# Substitutions in a nanobody against the glutaredoxin-like protein PA3033

The target was the glutaredoxin-like domain-containing protein PA3033, from Actinomycetota.

Target sequence: MLRRRPRPSSVVLLTRAGCTLCAAAEPVVARAAADAGVPLEVRDVDADPADRARWTDKVPVVLLDGVEHAYWQVDERVLRRALRV

Starting nanobody, numbered sequentially along the chain: QVQLQESGGGLVQSGGSLRLSCAASRNVSSIYLMGWYRQAPGNQRELVASIFDNGYIYYVDSVKGRFTISRDIAENTVYLQMNSLNPEDTAVYYCKGVILISGKPIPYWGKGTQVTVSS

All structures and binding outcomes here were predicted by computer, not measured.

## The CDR2 face and the CDR3 edge

In round 1, Leu100Ile was predicted to impair binding, so the starting design was retained. Leu100, in the binder's CDR3, had no steady contact with the target, and isoleucine only grazed target Gly37. That small difference did not explain the result.

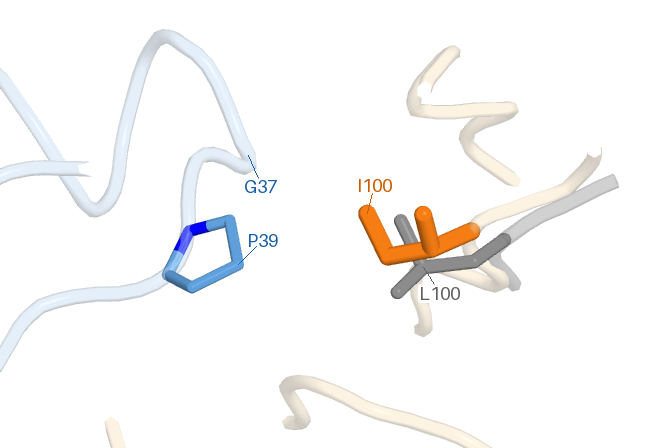
Leu100Ile near target Gly37 and Pro39, with the old side chain in gray, the new one in orange and target residues in blue. In every panel, a dashed line is a polar contact in that particular model; the text counts only contacts that most of the models share.

Predicted affinity fell with Phe52Pro in round 2. The binder's Phe52 ring, in CDR2, had rested against target Ala33 and Ala34 on a helix and Leu40 on a strand. Proline kept only the Leu40 contact, and the nanobody adopted a different pose. Its small ring probably could not span both elements, and it may also have constrained the loop.

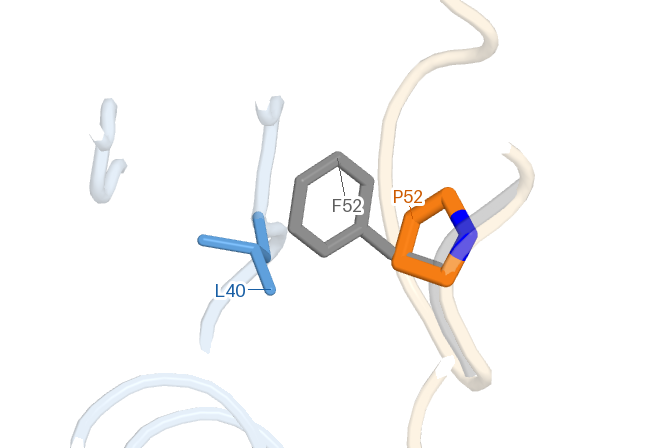
Phe52Pro beside target Leu40, with the old binder superimposed on the new pose.

Round 3 combined Tyr56Phe+Tyr58Phe in CDR2, and the variant was expected to be a weaker binder. Tyr56 had hydrogen-bonded to target Glu26 and lain against Glu26, Ala30, Leu40 and Val42, while Tyr58 had covered target Pro27, Ala30 and Arg31. Without the two hydroxyl groups, the pose shifted and neither ring held a steady contact. The lost hydrogen bond was a plausible cause, but this round could not separate the two substitutions.

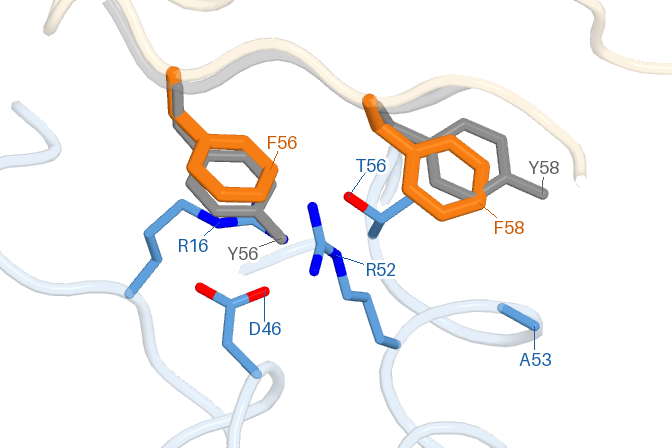
Tyr56Phe+Tyr58Phe with target Arg16, Asp46, Arg52, Ala53 and Thr56, the old binder overlaid on the new pose.

Tyr58Arg, in round 4, was expected to hurt greatly. The tyrosine's contacts with the target helix disappeared, and in a different pose the arginine hydrogen-bonded to the backbone of target Arg52 and touched target Thr56. A flexible, positive side chain was probably a poor replacement for a flat ring lying next to target Arg31.

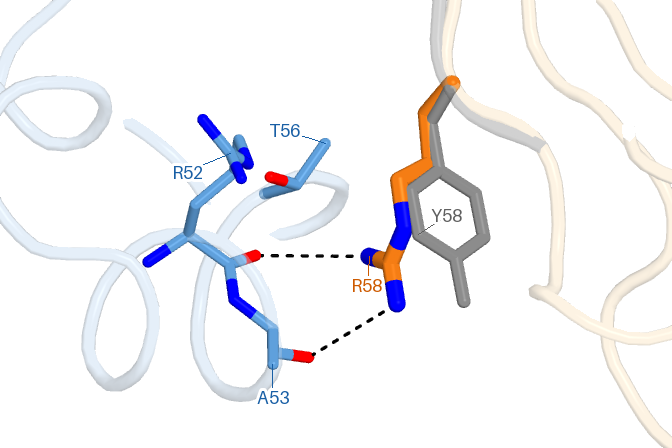
Tyr58Arg with target Arg52, Ala53 and Thr56, the old binder overlaid on the new pose.

In round 5, Lys104Arg was predicted to improve binding, and it became part of the best design so far. Neither residue at this CDR3 position made a steady target contact, and both carried a positive charge, so the contacts left the gain unexplained.

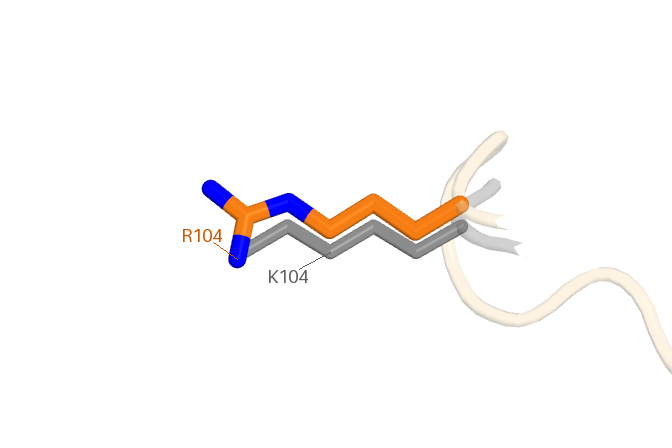
Lys104Arg, with no target residue near enough to be drawn.

## CDR1 and CDR2 across the target helix and strand

Predicted affinity fell sharply with Ser50Ile in round 6. The small CDR2 serine had only brushed target Ala34, and the variant could not be placed on the target with confidence. A bulkier, branched side chain may have crowded this spot, although no reliable structure was available to show it.

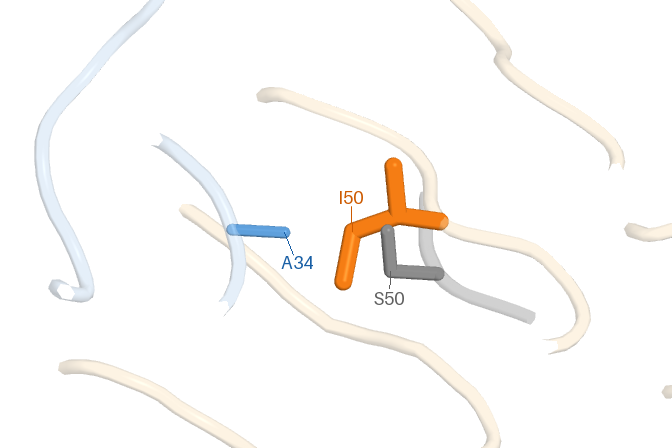
Ser50Ile beside target Ala34.

The Tyr32Ile variant of round 7 was expected to be a much weaker binder. In the best design so far, this CDR1 tyrosine leaned on target Pro39 and hydrogen-bonded to the backbone of target Leu40. With isoleucine, no dependable pose emerged. Its side chain could not offer that hydrogen bond, and its branching next to the backbone may also have disturbed the loop.

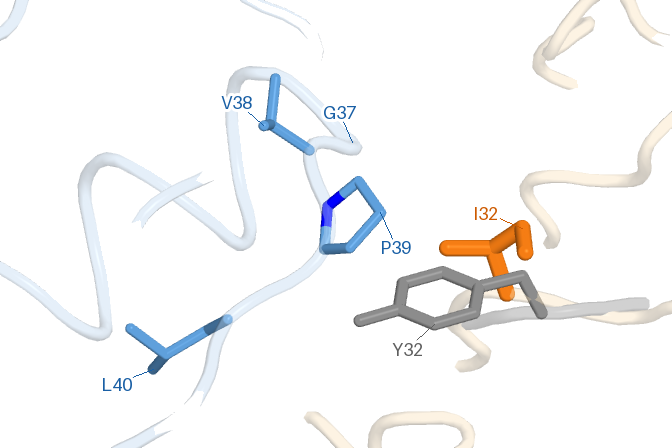
Tyr32Ile with target Gly37, Val38, Pro39 and Leu40, the variant placed on the earlier design's pose.

Round 8 tested Tyr58Phe alone, which was predicted to impair binding. The ring still covered target Pro27, Ala30 and Arg31. Elsewhere, binder Tyr32 gained contact with target Val38, while binder Leu100 lost the contact it had by then with target Pro39. The hydroxyl therefore seemed useful even without an identified hydrogen bond to the target, perhaps by influencing how the nanobody sat.

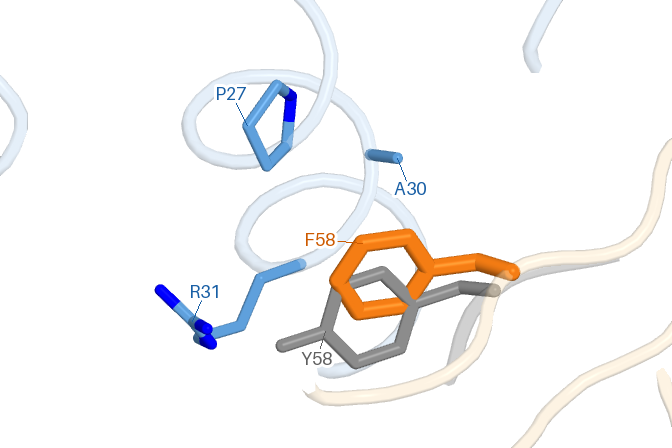
Tyr58Phe with target Pro27, Ala30 and Arg31.

In round 9, Tyr56Asp+Leu100Tyr was expected to hurt severely. The nanobody moved to a different pose, where Asp56 only skimmed target Arg16 and Ala17, and position 100 exchanged target Pro39 for Leu21. In the original pose, aspartate would have removed a broad packing surface and put a negative charge near target Glu26. Either substitution, however, could have contributed.

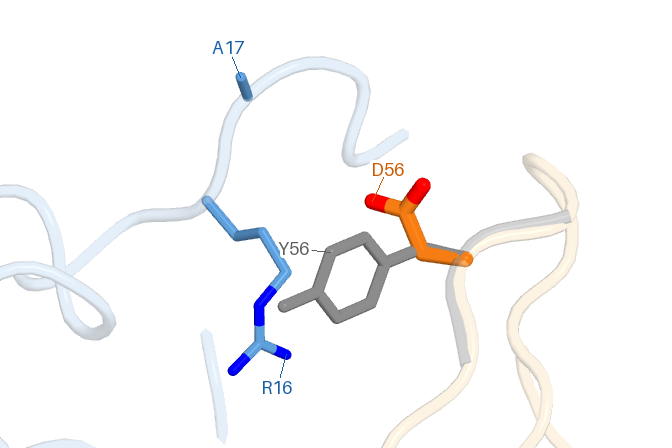
Tyr56Asp with target Arg16 and Ala17, the old binder superimposed on the new pose.

Tyr32Val+Ser50Phe followed in round 10, and predicted affinity fell steeply. Neither new residue held a steady target contact. As the pose shifted, binder Leu33, Tyr56 and Val98 lost their packing against target Ala34, Ala30 and Gly37, respectively. The result echoed the earlier trouble with branching at position 32 and bulk at position 50, without isolating either.

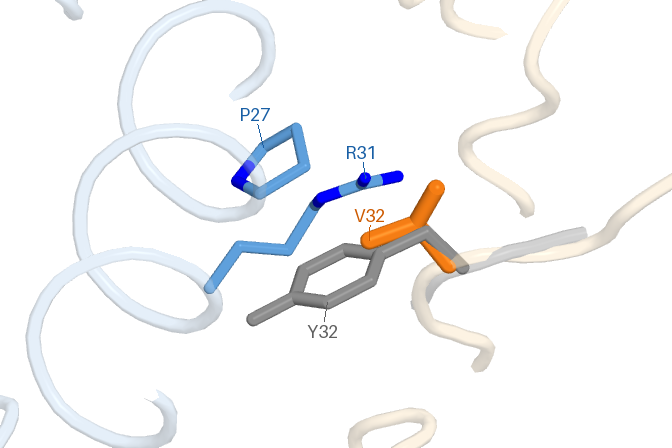
Tyr32Val with target Pro27 and Arg31, the old binder overlaid on the new pose.

## The patches around target Glu26 and Gly37

Tyr56Met, in round 11, was predicted to impair binding greatly. The tyrosine's hydrogen bond to target Glu26 and its packing across helix and strand were lost, and methionine met target Arg16 in another pose. Hydrophobic character alone was apparently insufficient here.

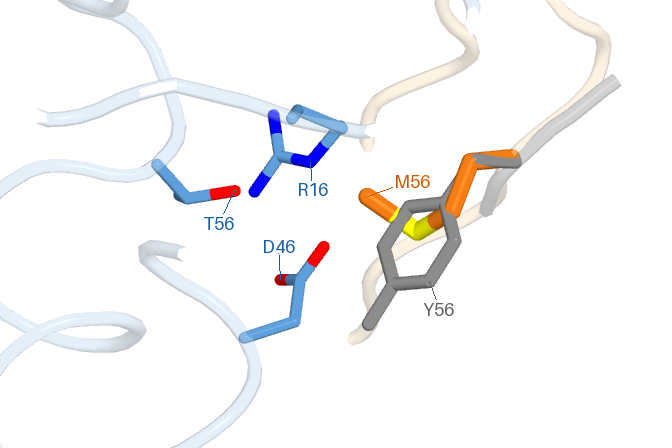
Tyr56Met with target Arg16, Asp46 and Thr56, the old binder overlaid on the new pose.

Round 12 introduced Tyr56His, giving what was expected to be a far weaker binder. Its placement was too uncertain for new contacts to be assigned. Although aromatic and able to form hydrogen bonds, histidine may have been too short and polar to reach target Glu26 while covering Ala30, Leu40 and Val42.

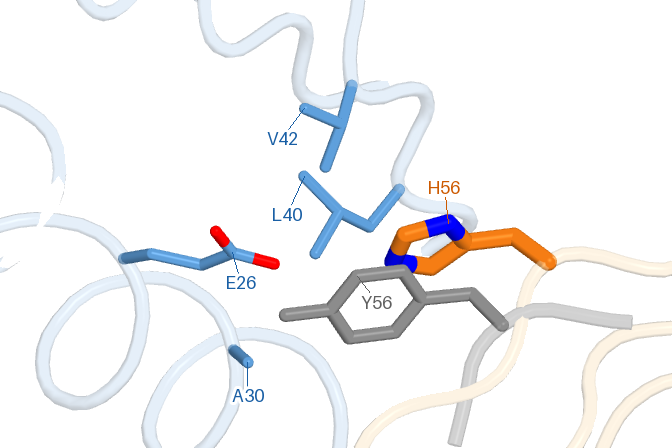
Tyr56His with target Glu26, Ala30, Leu40 and Val42.

With Val98Ala in round 13, predicted affinity fell markedly. Like valine, alanine at this CDR3 position touched target Gly37, but other contacts changed. Binder Phe52 lost target Ala33, and binder Tyr56 lost target Ala30. Meanwhile, binder Tyr32 gained target Val38, and the framework's Tyr37 and Leu47 reached target Ala34, by a hydrogen bond to its backbone and by packing, respectively. Valine may have served as a spacer against the glycine, keeping CDR2 seated on the helix.

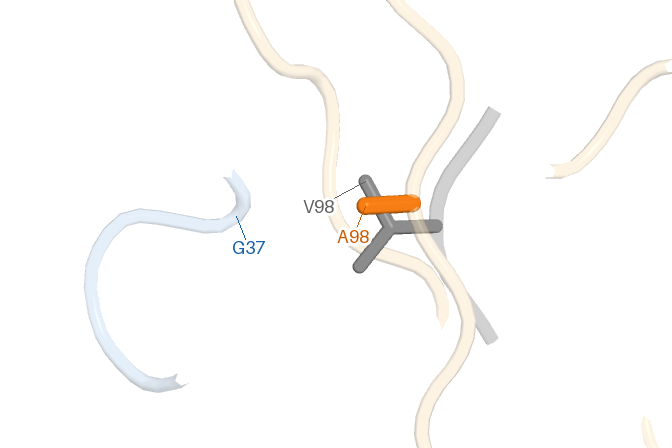
Val98Ala beside target Gly37.

In round 14, Leu33Ser was expected to hurt considerably. The CDR1 leucine had packed against target Ala34, whereas serine found no steady partner and the pose changed. A small polar group was probably unable to cover this nonpolar patch.

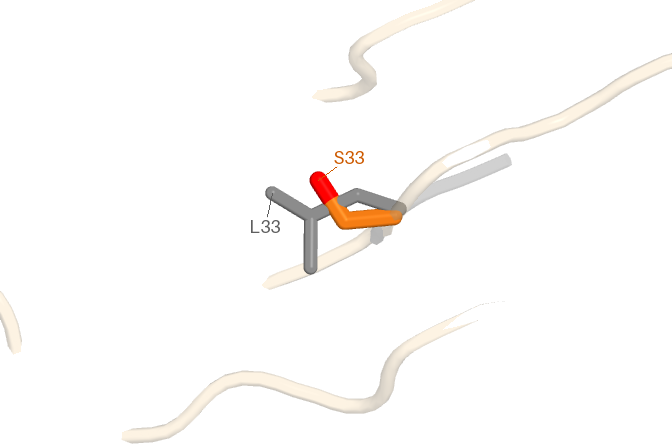
Leu33Ser, with the old binder overlaid on the new pose and no target residue near enough to be drawn.

Tyr56Arg was predicted to impair binding severely in round 15. In a different pose, the arginine formed a salt bridge with target Asp46 and packed against Asp46 and Arg16, but lay near the positive charges of target Arg16 and Arg52. Although its charge complemented target Glu26, it did not preserve that contact, which suggested that the tyrosine's shape mattered as well as its polarity.

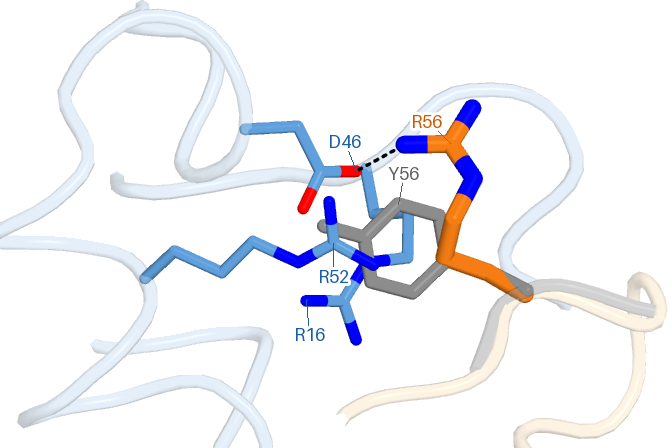
Tyr56Arg with target Arg16, Asp46 and Arg52, the old binder superimposed on the new pose.

## The target helix and the loop through Pro39

Predicted affinity rose with Leu33Ile in round 16, and the substitution was carried forward alongside Lys104Arg. Where leucine had touched target Ala34, isoleucine lay along the target loop at Gly37, Val38 and Pro39. Binder Phe52 also gained target Pro39, although binder Leu100 and Pro105 lost target Pro39 and Gly37, respectively. The isomer kept the position hydrophobic, and its shape apparently suited the loop better.

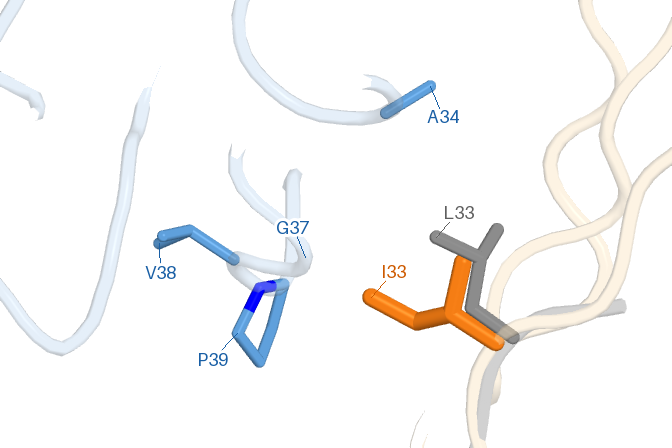
Leu33Ile with target Ala34, Gly37, Val38 and Pro39.

Round 17 repeated Leu100Ile on this new background, where it was again expected to hurt. Leucine had no steady contact, and isoleucine scarcely reached target Gly37. Binder Pro105 regained that glycine, but hydrogen bonds from binder Tyr32 and Lys96 to the target backbone, at Gly37 and Ala34 respectively, were lost. The cost may therefore have been indirect.

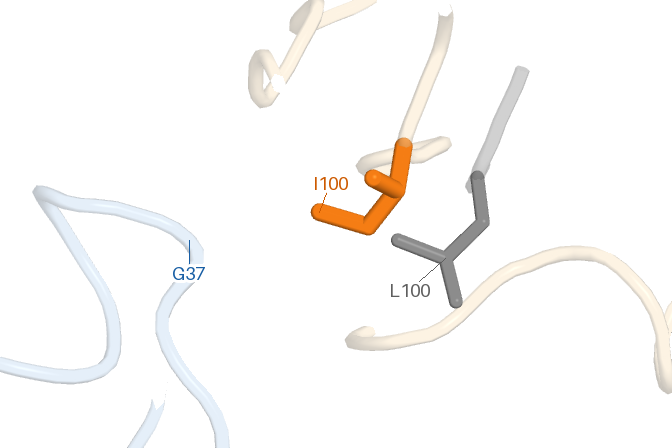
Leu100Ile beside target Gly37.

The Tyr32Met+Ile106Pro variant of round 18 was expected to be a stronger binder, and both substitutions were kept. Tyr32 had hydrogen-bonded to the backbone of target Gly37 and rested on Pro39. Methionine made no steady contact, nor did either residue at CDR3 position 106.

The gains appeared elsewhere: the backbones of binder Gly103 and Arg104 hydrogen-bonded to target Arg7, and binder Leu100 returned to target Pro39, while binder Ile33 lost target Gly37. Proline may have stiffened CDR3 in a useful shape, or methionine may have let the loops settle differently. Neither was tested alone.

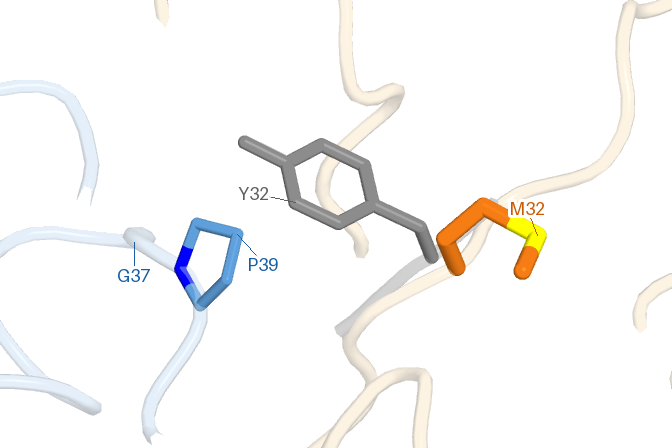
Tyr32Met with target Gly37 and Pro39.

In round 19, Tyr58Ile+Lys96Phe was predicted to impair binding greatly and was discarded. The variant had no trustworthy pose. It lacked both the ring that had covered target Pro27, Ala30 and Arg31 and the CDR3 lysine that had hydrogen-bonded to the backbone of target Ala34 and Asp35. Lysine's amino group probably suited the exposed carbonyls at the helix end, but the two losses could not be told apart.

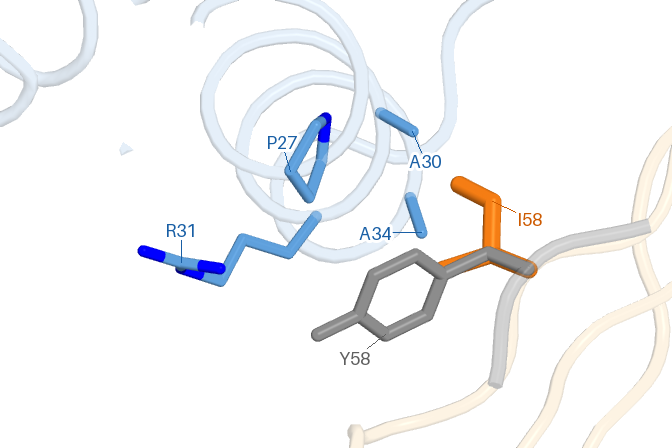
Tyr58Ile with target Pro27, Ala30, Arg31 and Ala34, the variant placed on the earlier design's pose.

## The whole interface

The best design overall came from round 18 and carried Tyr32Met+Leu33Ile+Lys104Arg+Ile106Pro. It was expected to be a much stronger binder than the starting nanobody, and its interface was modelled with confidence.

Final sequence: QVQLQESGGGLVQSGGSLRLSCAASRNVSSIMIMGWYRQAPGNQRELVASIFDNGYIYYVDSVKGRFTISRDIAENTVYLQMNSLNPEDTAVYYCKGVILISGRPPPYWGKGTQVTVSS

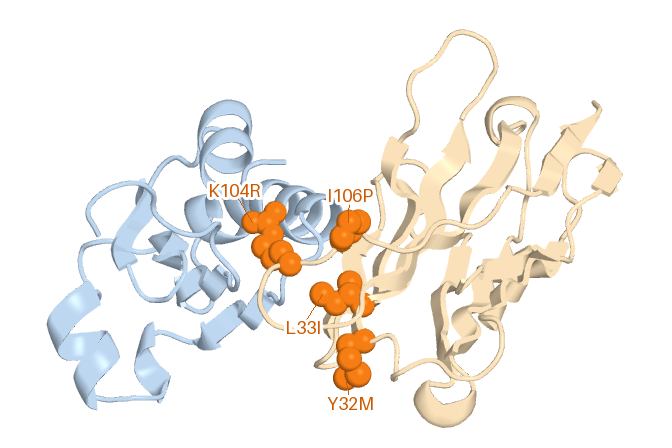
The final complex, with the target in pale blue, the binder in pale orange and side chains that differ from the start as orange spheres.

The predictions favored an aromatic CDR2 face across the target's helix and strand. Binder Phe52 covered target Ala33, Ala34, Pro39 and Leu40, Tyr56 combined broad packing with a hydrogen bond to target Glu26, and Tyr58 lay over target Pro27, Ala30 and Arg31. Along the target loop from Gly37 to Pro39, they favored aliphatic binder side chains of particular shapes: Ile33, Val98 and Leu100.

Polar contacts surrounded this core. Binder Tyr37 and Asn54, neither of them varied, hydrogen-bonded to target Asp35 and the Leu40 backbone, respectively, and binder Lys96 met the helix end. Binder Arg104, which had no steady partner when introduced, finally packed against target Arg7 and Val38 and hydrogen-bonded to the backbone of target Pro8, Ala36 and Leu83, despite the like charge of Arg7.

The predictions disfavored replacing the CDR2 aromatics, enlarging Ser50, shrinking position 33 or 98, and placing isoleucine at position 32 or 100. Overall, they favored preserving the aromatic core while adjusting the CDR1 and CDR3 residues around it.